Side-chain changes in an antibody Fv directed at a PABC domain

The target was the PABC domain of the cytoplasmic and nuclear polyadenylate-binding protein of Candida glabrata.

Target sequence: GFARNGPAANQFYQQKQRQALGEELYKRIFSRTNDEEAAGKITGMILDLPPQEVVPLLENDELFEQHFKEASAAYESFKQ

Starting Fv, with VH and VL each numbered sequentially: VH: QVQLVQSGAEVKKPGSSVKVSCKASGGFFNDFTFSWVRQAPGQGLEYLGEVIPILDKTNYNKKFKGRVTITADKSTSTAYMELSSLRSEDTAVYYCARSLYHEFVRPPYLSYWGQGTMVTVSS VL: DVVMTQSPLSLPVTLGQPASISCRSSQSLLDDFGNNYLNWFQQRPGQSPRRLIYKASIRASGVPDRFSGSGSGTDFTLKISRVEAEDVGVYYCMQDLESPPTFGQGTKLEIK

Predicted structure:
Amino acid sequence: GFARNGPAANQFYQQKQRQALGEELYKRIFSRTNDEEAAGKITGMILDLPPQEVVPLLENDELFEQHFKEASAAYESFKQ
Amino acid sequence: QVQLVQSGAEVKKPGSSVKVSCKASGGFFNDFTFSWVRQAPGQGLEYLGEVIPILDKTNYNKKFKGRVTITADKSTSTAYMELSSLRSEDTAVYYCARSLYHEFVRPPYLSYWGQGTMVTVSS
Amino acid sequence: DVVMTQSPLSLPVTLGQPASISCRSSQSLLDDFGNNYLNWFQQRPGQSPRRLIYKASIRASGVPDRFSGSGSGTDFTLKISRVEAEDVGVYYCMQDLESPPTFGQGTKLEIK
Repeated sequence: GFARNGPAANQFYQQKQRQALGEELYKRIFSRTNDEEAAGKITGMILDLPPQEVVPLLENDELFEQHFKEASAAYESFKQ
Repeated sequence: QVQLVQSGAEVKKPGSSVKVSCKASGGFFNDFTFSWVRQAPGQGLEYLGEVIPILDKTNYNKKFKGRVTITADKSTSTAYMELSSLRSEDTAVYYCARSLYHEFVRPPYLSYWGQGTMVTVSS
Repeated sequence: DVVMTQSPLSLPVTLGQPASISCRSSQSLLDDFGNNYLNWFQQRPGQSPRRLIYKASIRASGVPDRFSGSGSGTDFTLKISRVEAEDVGVYYCMQDLESPPTFGQGTKLEIK
């Protein structure tokens, strides 16, 4: 039907999926930082990537670790 | 080191106004929402409102309609709350608190709190 | 506004014994992703509030594991497995799903 494929429905659906990705990544990242603000900021940096680059991080630990280390380093430099 | 340092205690007469400051350190000021919560002596916690500096946006508890003004000054990393037309019922400790703001991430709300500012309203 | 109701309002506890505090909301705190936007705060005498739990069950940084949160929808519980002297204070639940965020009345935990 019309509503299934409308532009507003697609953007709303993509926004919700992006928020869901953020919630899942946040849990993993918080378990590493044990710091809520750091975890939120690092997760936000990763979510600035296109969704097609973010989704694989949930299933590929090596790729997750690479992005986590890069975002963490940026966060620490940013705090200075 | 995250710190939210509030201005000192105030004694005010009914009908006047009070403006409380909250100077933030630790992180970039524009990354956070700054919220105000008060606590009357021996009572619970009550949300007043907040400012989201990156959006230049405020939210207010409608209970305080027109009496609360919350602002932020990025150049001094300071949030302010002004309460006008003071009544004796406004006697309370006023807290600022901050939450990380992100468009797609809902981090924990009210993560860090200031030390509180006692405002006493008496005739 | 979402009404948050805590029980009990006063909770005397023997050191080393468990404690349990209930919080009920007037409407569901579940979002579209299955998260419950319910928080627990501790306020020790003379201090600012400190967050213990967010999203009903996740401990904040630095919070001992004797604190745990559970529940979903409208009914939530904070548990302390073994009460210590430093746990004296007032405990508040708070919802942050709907604006304005709202707090329960508080539960005063005392050592008897």

Every structure and every effect on binding described here was a computational prediction, and none was measured.

1. The binder was changed by VL N35->D, in CDR-L1, with no net effect on predicted binding. The asparagine had only grazed target E23, and the aspartate put a negative charge near that glutamate. Like charges repel, but this peripheral site may have left enough room and water to soften the repulsion. The starting design remained the template, the best design so far and the basis for the next change.

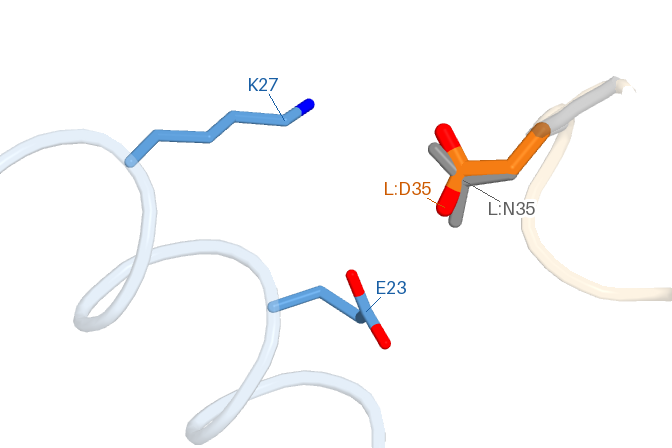
VL N35->D is shown with the old side chain in gray, the new one in orange, and target E23 and K27 in blue. In every panel, a dashed line is a polar contact in that particular model; only those that persist from model to model count as bonds in the text.

2. With VH F28->M and VH D31->V, both in CDR-H1, the predicted binding outlook was strongly negative. In the template, VH F28 lay against target F78 and VH D31 formed a salt bridge with target K41. The variant could not be placed reliably on the target, so its contacts were unknown. Valine cannot form a salt bridge and methionine lacks an aromatic ring, so either loss could have contributed. The pair was dropped.

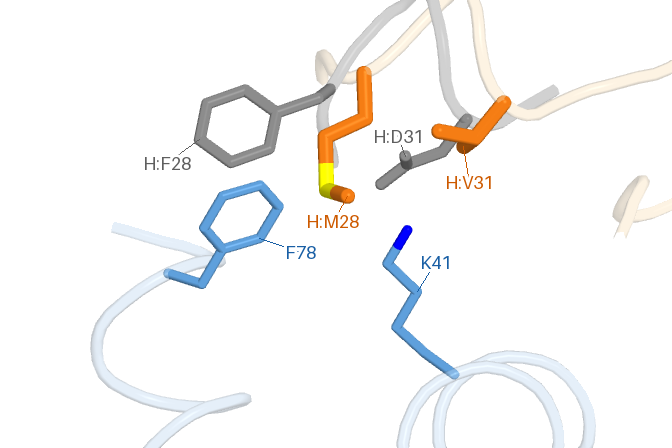
VH F28->M and VH D31->V are shown with target K41 and F78.

3. VH F32->Y in CDR-H1 and VH P108->S in CDR-H3 probably rendered the binder less potent than the template, as modelled. The tyrosine stayed against target E37 and added a hydrogen bond to it, while the serine replaced proline's packing against target E36 with a hydrogen bond. The binder shifted, and although VH E103 gained a salt bridge to target R18, VH L100 came away from target G40 and K41. The new polar contacts may not have repaid that lost packing, and the template stood.

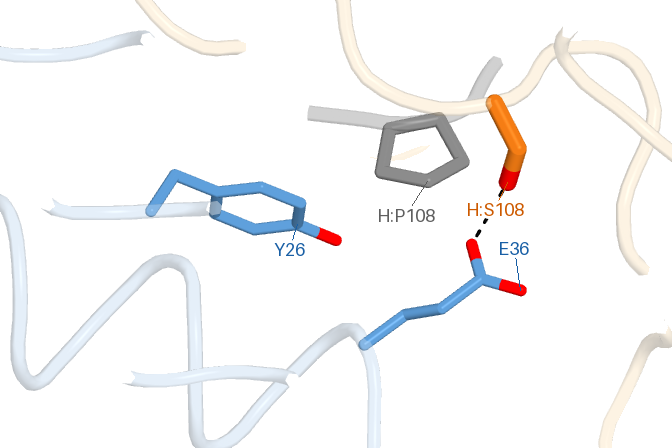
VH P108->S is shown with target Y26 and E36.

4. The complex bearing VH H102->Q, in CDR-H3, was predicted to be tighter than that of the template. The histidine had rested on target G44, whereas the glutamine lay against target G40 and hydrogen-bonded to its backbone. Glycine leaves the main chain of a helix accessible, which plausibly suited a slender side chain ending in an amide. Further along the loop, VH V105 met target G22 and the backbone of VH R106 bonded to target E23, although VL lost some contact with target E36. This variant became the template.

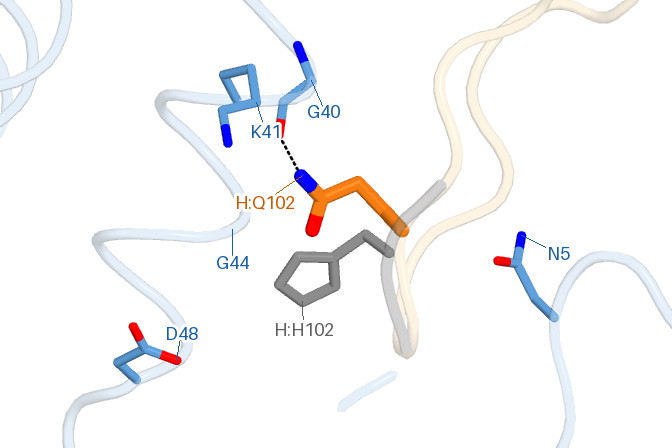
VH H102->Q is shown with target N5, G40, K41, G44 and D48.

5. Bearing VH E103->P and VH P108->S in CDR-H3, the binder was expected to bind slightly less strongly. The glutamate had only brushed target N5 and Q15, and the proline that replaced it found no lasting partner. At VH 108, packing against target Y26 and E36 gave way to a hydrogen bond with E36, and the binder shifted. Adding one proline and removing another may have altered the shape of the loop, but their effects could not be separated. Neither change was kept.

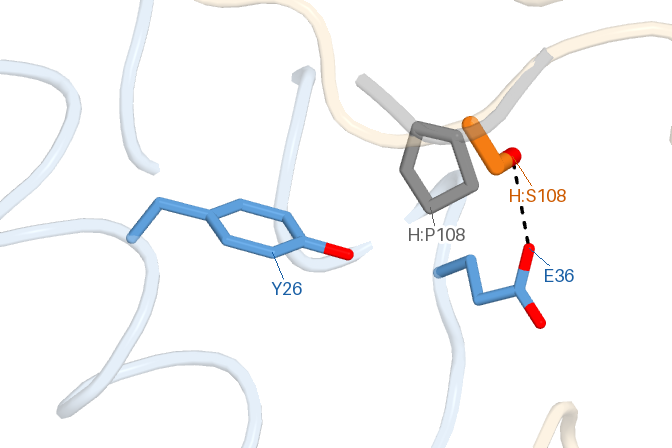
VH P108->S appears beside target Y26 and E36.

6. For this binder, VH F104->Y in CDR-H3 was computed to be binding-neutral. The tyrosine preserved the ring's contacts with target Q15 and R18 and extended them to Q19. Its hydroxyl made no hydrogen bond to the target, which suggested that the ring common to both residues did the work on this helix. The template kept phenylalanine.

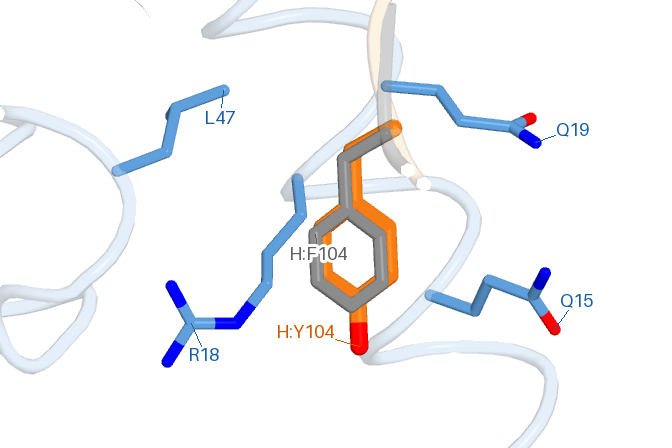
VH F104->Y is shown with target Q15, R18, Q19 and L47.

7. CDR-H3 was changed by VH Q102->N and VH E103->Y, and a large impairment of predicted binding followed. The template's glutamine had bonded to the backbone of target G40, while its glutamate made only glancing contacts. No dependable arrangement of the new complex emerged. Asparagine, shorter by a methylene group, may have failed to reach G40, or the bulky tyrosine may have disturbed the loop. Both changes were discarded.

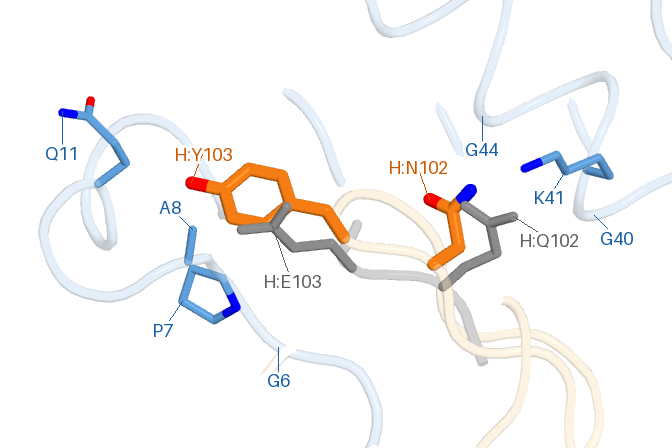
VH Q102->N and VH E103->Y are shown with target residues including P7, Q11, G40, K41 and G44.

8. For VL S61->A in CDR-L2 with VL D96->Q in CDR-L3, the computed outlook was neutral. Alanine gave up the serine's hydrogen bond to the backbone of target N34, and glutamine lost the aspartate's faint contact with target F2. Elsewhere, VL F33 and VL N35 gained contacts with target E23 as packing around target Y26 diminished. The bond to N34 therefore seemed either dispensable or readily compensated. The template was unchanged.

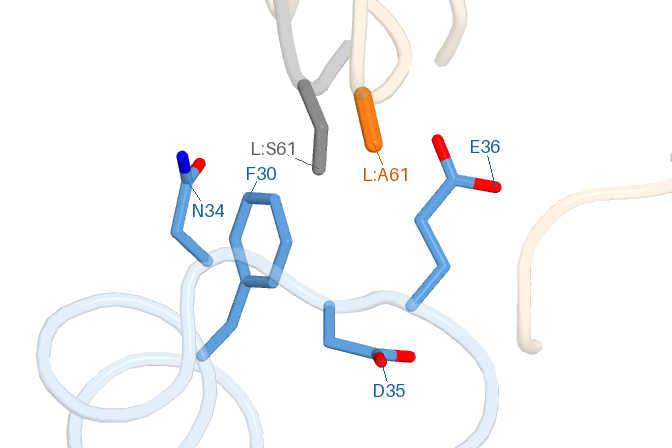
VL S61->A is shown with target F30, N34, D35 and E36.

9. VH F32->N in CDR-H1 and VL K55->H in CDR-L2 made the binder less potent than the template in the prediction. The small asparagine scarcely reached target E37, against which the phenyl ring had lain. Histidine, shorter than lysine and mostly uncharged, did not maintain the salt bridge to target E23. New backbone hydrogen bonds from CDR-H3 to target N5 and Q19 apparently did not compensate. Either change could have been responsible, and neither was carried forward.

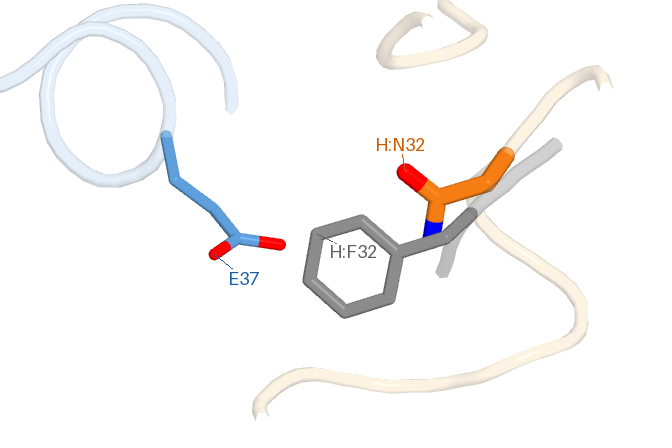
VH F32->N is shown with target E37.

10. The complex bearing VH F32->Y and VH F104->Y was modelled as slightly tighter than that of the template. VH Y32 kept its ring against target E37 and hydrogen-bonded to both E37 and K41, while VH Y104 lay against target Q15 and R18 as phenylalanine had. Since VH F104->Y alone had been neutral on the same template in round 6, the small gain probably came from the hydroxyl at VH 32. That benefit seemed to depend on context, because round 3 had paired it with a different change and shown none. Both tyrosines entered the template.

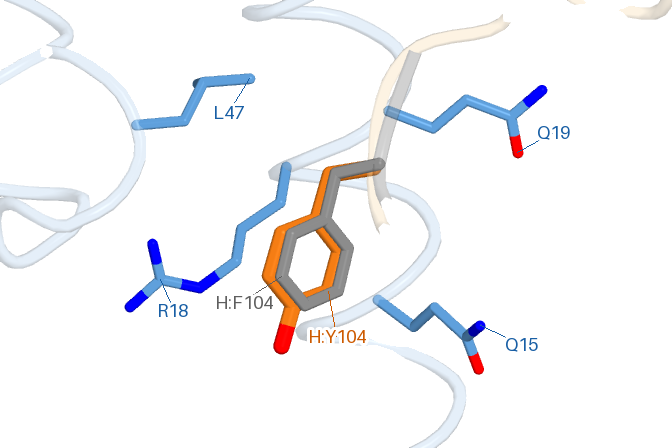
VH F104->Y appears among target Q15, R18, Q19 and L47.

11. Bearing VL A60->S in CDR-L2, the binder was predicted to bind with about the same strength. The serine turned a marginal contact with target E36 into a hydrogen bond. Such a bond may gain little when both partners must give up water to form it. Elsewhere, target R4 formed a salt bridge with VH E50 but also came near the like charge of VH K57. The change was not retained.

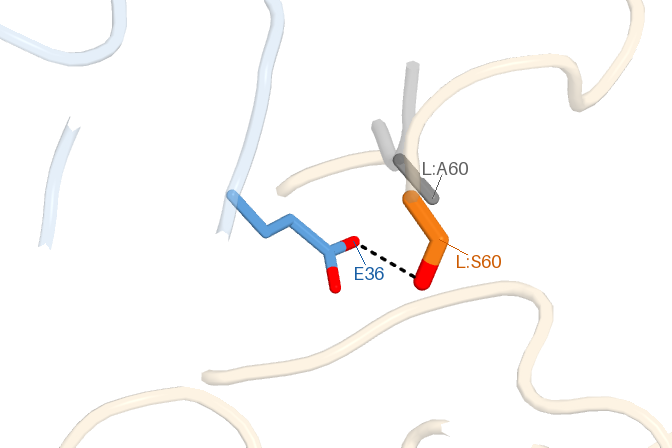
VL A60->S is shown with target E36.

12. VL P101->L, in CDR-L3, hindered predicted binding. Neither residue made sustained contact with the target, so the effect was presumably indirect. Despite some gains elsewhere, VH Y104 lost target Q15 and VH P108 lost target Y26 and E36. CDR-L3 normally adjoins CDR-H3, and the rigid proline may have helped to support that loop. It stayed in the template.

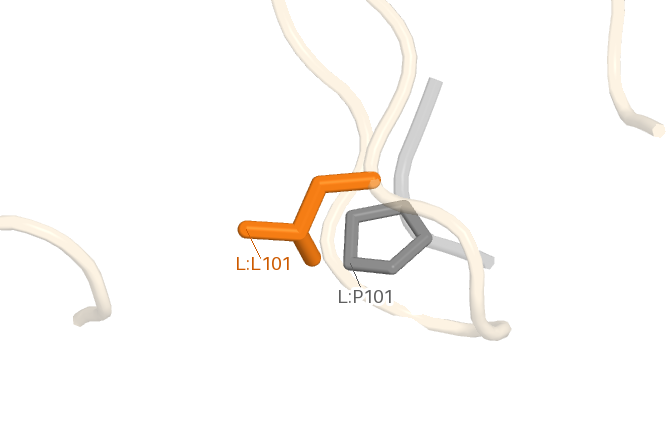
VL P101->L is shown, with no target residue near enough to be drawn.

13. The binder was changed by VH Y109->R in CDR-H3, and computed binding was impaired. Neither tyrosine nor arginine engaged the target steadily. Even so, VH V105 and the backbone of VH R106 parted from target E23, and VH Y104 from target Q15. The aromatic residue may have braced the loop in a way that a flexible, charged one could not. The template was kept.

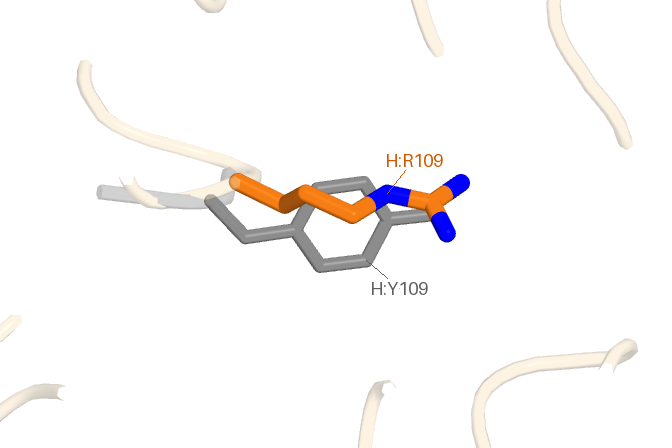
VH Y109->R is shown without target residues, as none lay close by.

14. With VH N30->L in CDR-H1 and VH P108->S in CDR-H3, the predicted outlook was slightly negative. VH 30 had no stable target partner before or after, and the serine again exchanged packing against target Y26 and E36 for a hydrogen bond to E36. Target E37 lost its salt bridge with VH R98 and its packing with VH Y32, and came near the like charge of VH D31. That poorer environment may have explained the small decline, which could not be assigned to either change. Both were set aside.

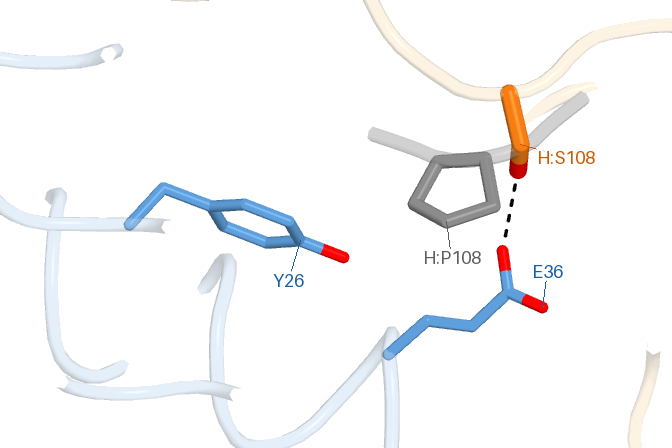
VH P108->S is drawn next to target Y26 and E36.

15. VH P107->M and VH P108->S, adjacent in CDR-H3, were predicted to render the binder far more potent than the template. VH P107 had made no lasting target contact, but methionine reached across target Y26, E36 and G40, while the serine only skimmed E36. The binder shifted, bringing VH L100 against target E37 and VH Y104 against target Q19 and L47, at the cost of contacts including the salt bridge from VL K55 to target E23. A long, pliable, nonpolar side chain plausibly suited the surface between an aromatic ring and a glycine. The serine had accompanied no gain in earlier rounds, but it may have freed the loop here, and methionine was never tried alone. The credit thus belonged to the pair, which entered the template.

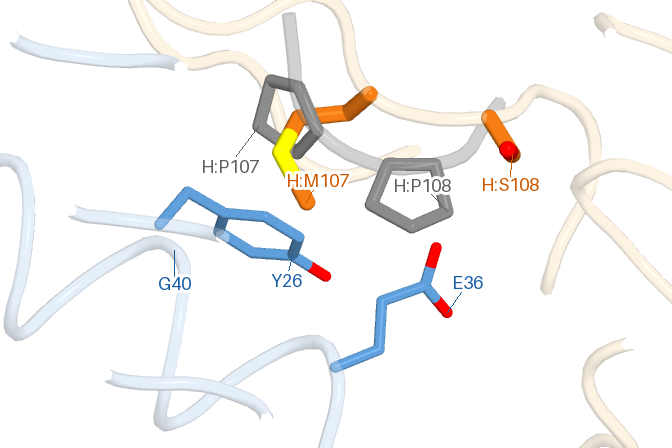
VH P107->M and VH P108->S are shown with target Y26, E36 and G40.

16. The complex bearing VH I52->V, in CDR-H2, was expected to be about as tight as that of the template. Neither side chain had a persistent contact with the target, and shortening one branched aliphatic residue to another seemed to be tolerated. VH M107 lost its contact with target E36 without evident cost. The template kept isoleucine.

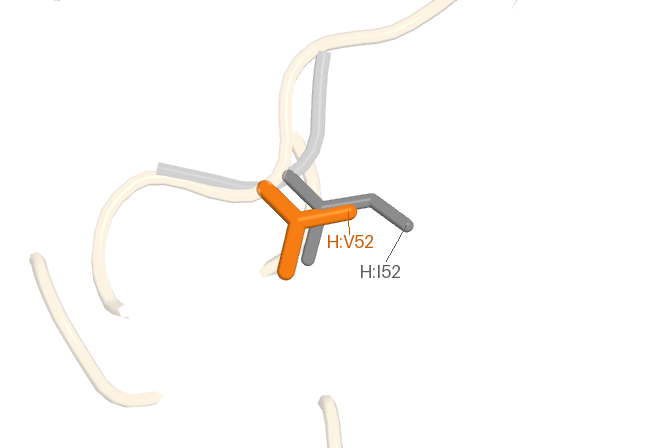
VH I52->V is shown, with no target residue close enough to include.

The best design was the one from round 15, which carried VH F32->Y, H102->Q, F104->Y, P107->M and P108->S with an unaltered VL. Its interface was modelled with confidence, and it was predicted to bind far better than the starting Fv.

Final sequences: VH: QVQLVQSGAEVKKPGSSVKVSCKASGGFFNDYTFSWVRQAPGQGLEYLGEVIPILDKTNYNKKFKGRVTITADKSTSTAYMELSSLRSEDTAVYYCARSLYQEYVRMSYLSYWGQGTMVTVSS VL: DVVMTQSPLSLPVTLGQPASISCRSSQSLLDDFGNNYLNWFQQRPGQSPRRLIYKASIRASGVPDRFSGSGSGTDFTLKISRVEAEDVGVYYCMQDLESPPTFGQGTKLEIK

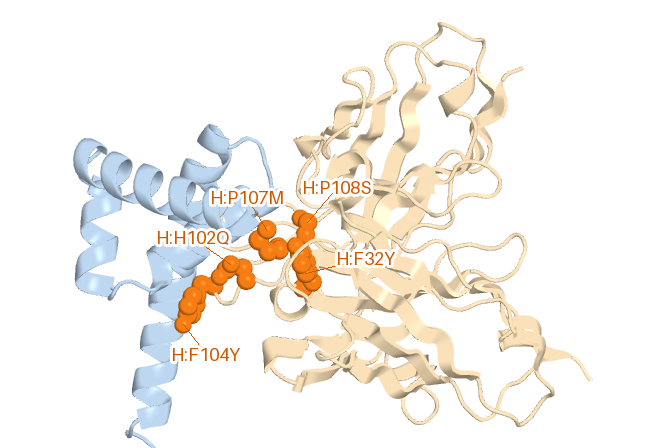
The whole final complex is shown with the target in pale blue, the binder in pale orange, and the side chains that differ from the start as orange spheres.

The predictions favored a binder whose CDR-H3 fitted closely over the target's helices and their glycines. They favored glutamine at VH 102 to reach the backbone of target G40, and methionine at VH 107, paired with serine at VH 108, to cover target Y26, E36 and G40. An aromatic ring at VH 104, either phenylalanine or tyrosine, lay along target Q15 and R18. The aliphatic VH L100 and V105, which were never varied, completed this surface. In CDR-H1, tyrosine at VH 32 was mildly favored when it could bond to both target E37 and K41, beside the salt bridge from VH D31 to K41. VL supplied the rim, with F33 against target A20 and E23, I58 against target F30, and framework residues R51 and Y54 at target E36.

The predictions disfavored replacing VL P101 with leucine or VH Y109 with arginine, although neither position held the target directly. They also disfavored the paired changes that removed VH F28 and D31, shortened VH Q102 beside a new tyrosine, or took away the ring at VH 32 along with VL K55. Serine at VH 108 was favored only in the company of VH M107. Hydrogen bonds gained or lost at the edge of CDR-L2 made little difference, and the clearest predicted gains came with closer contact around target G40.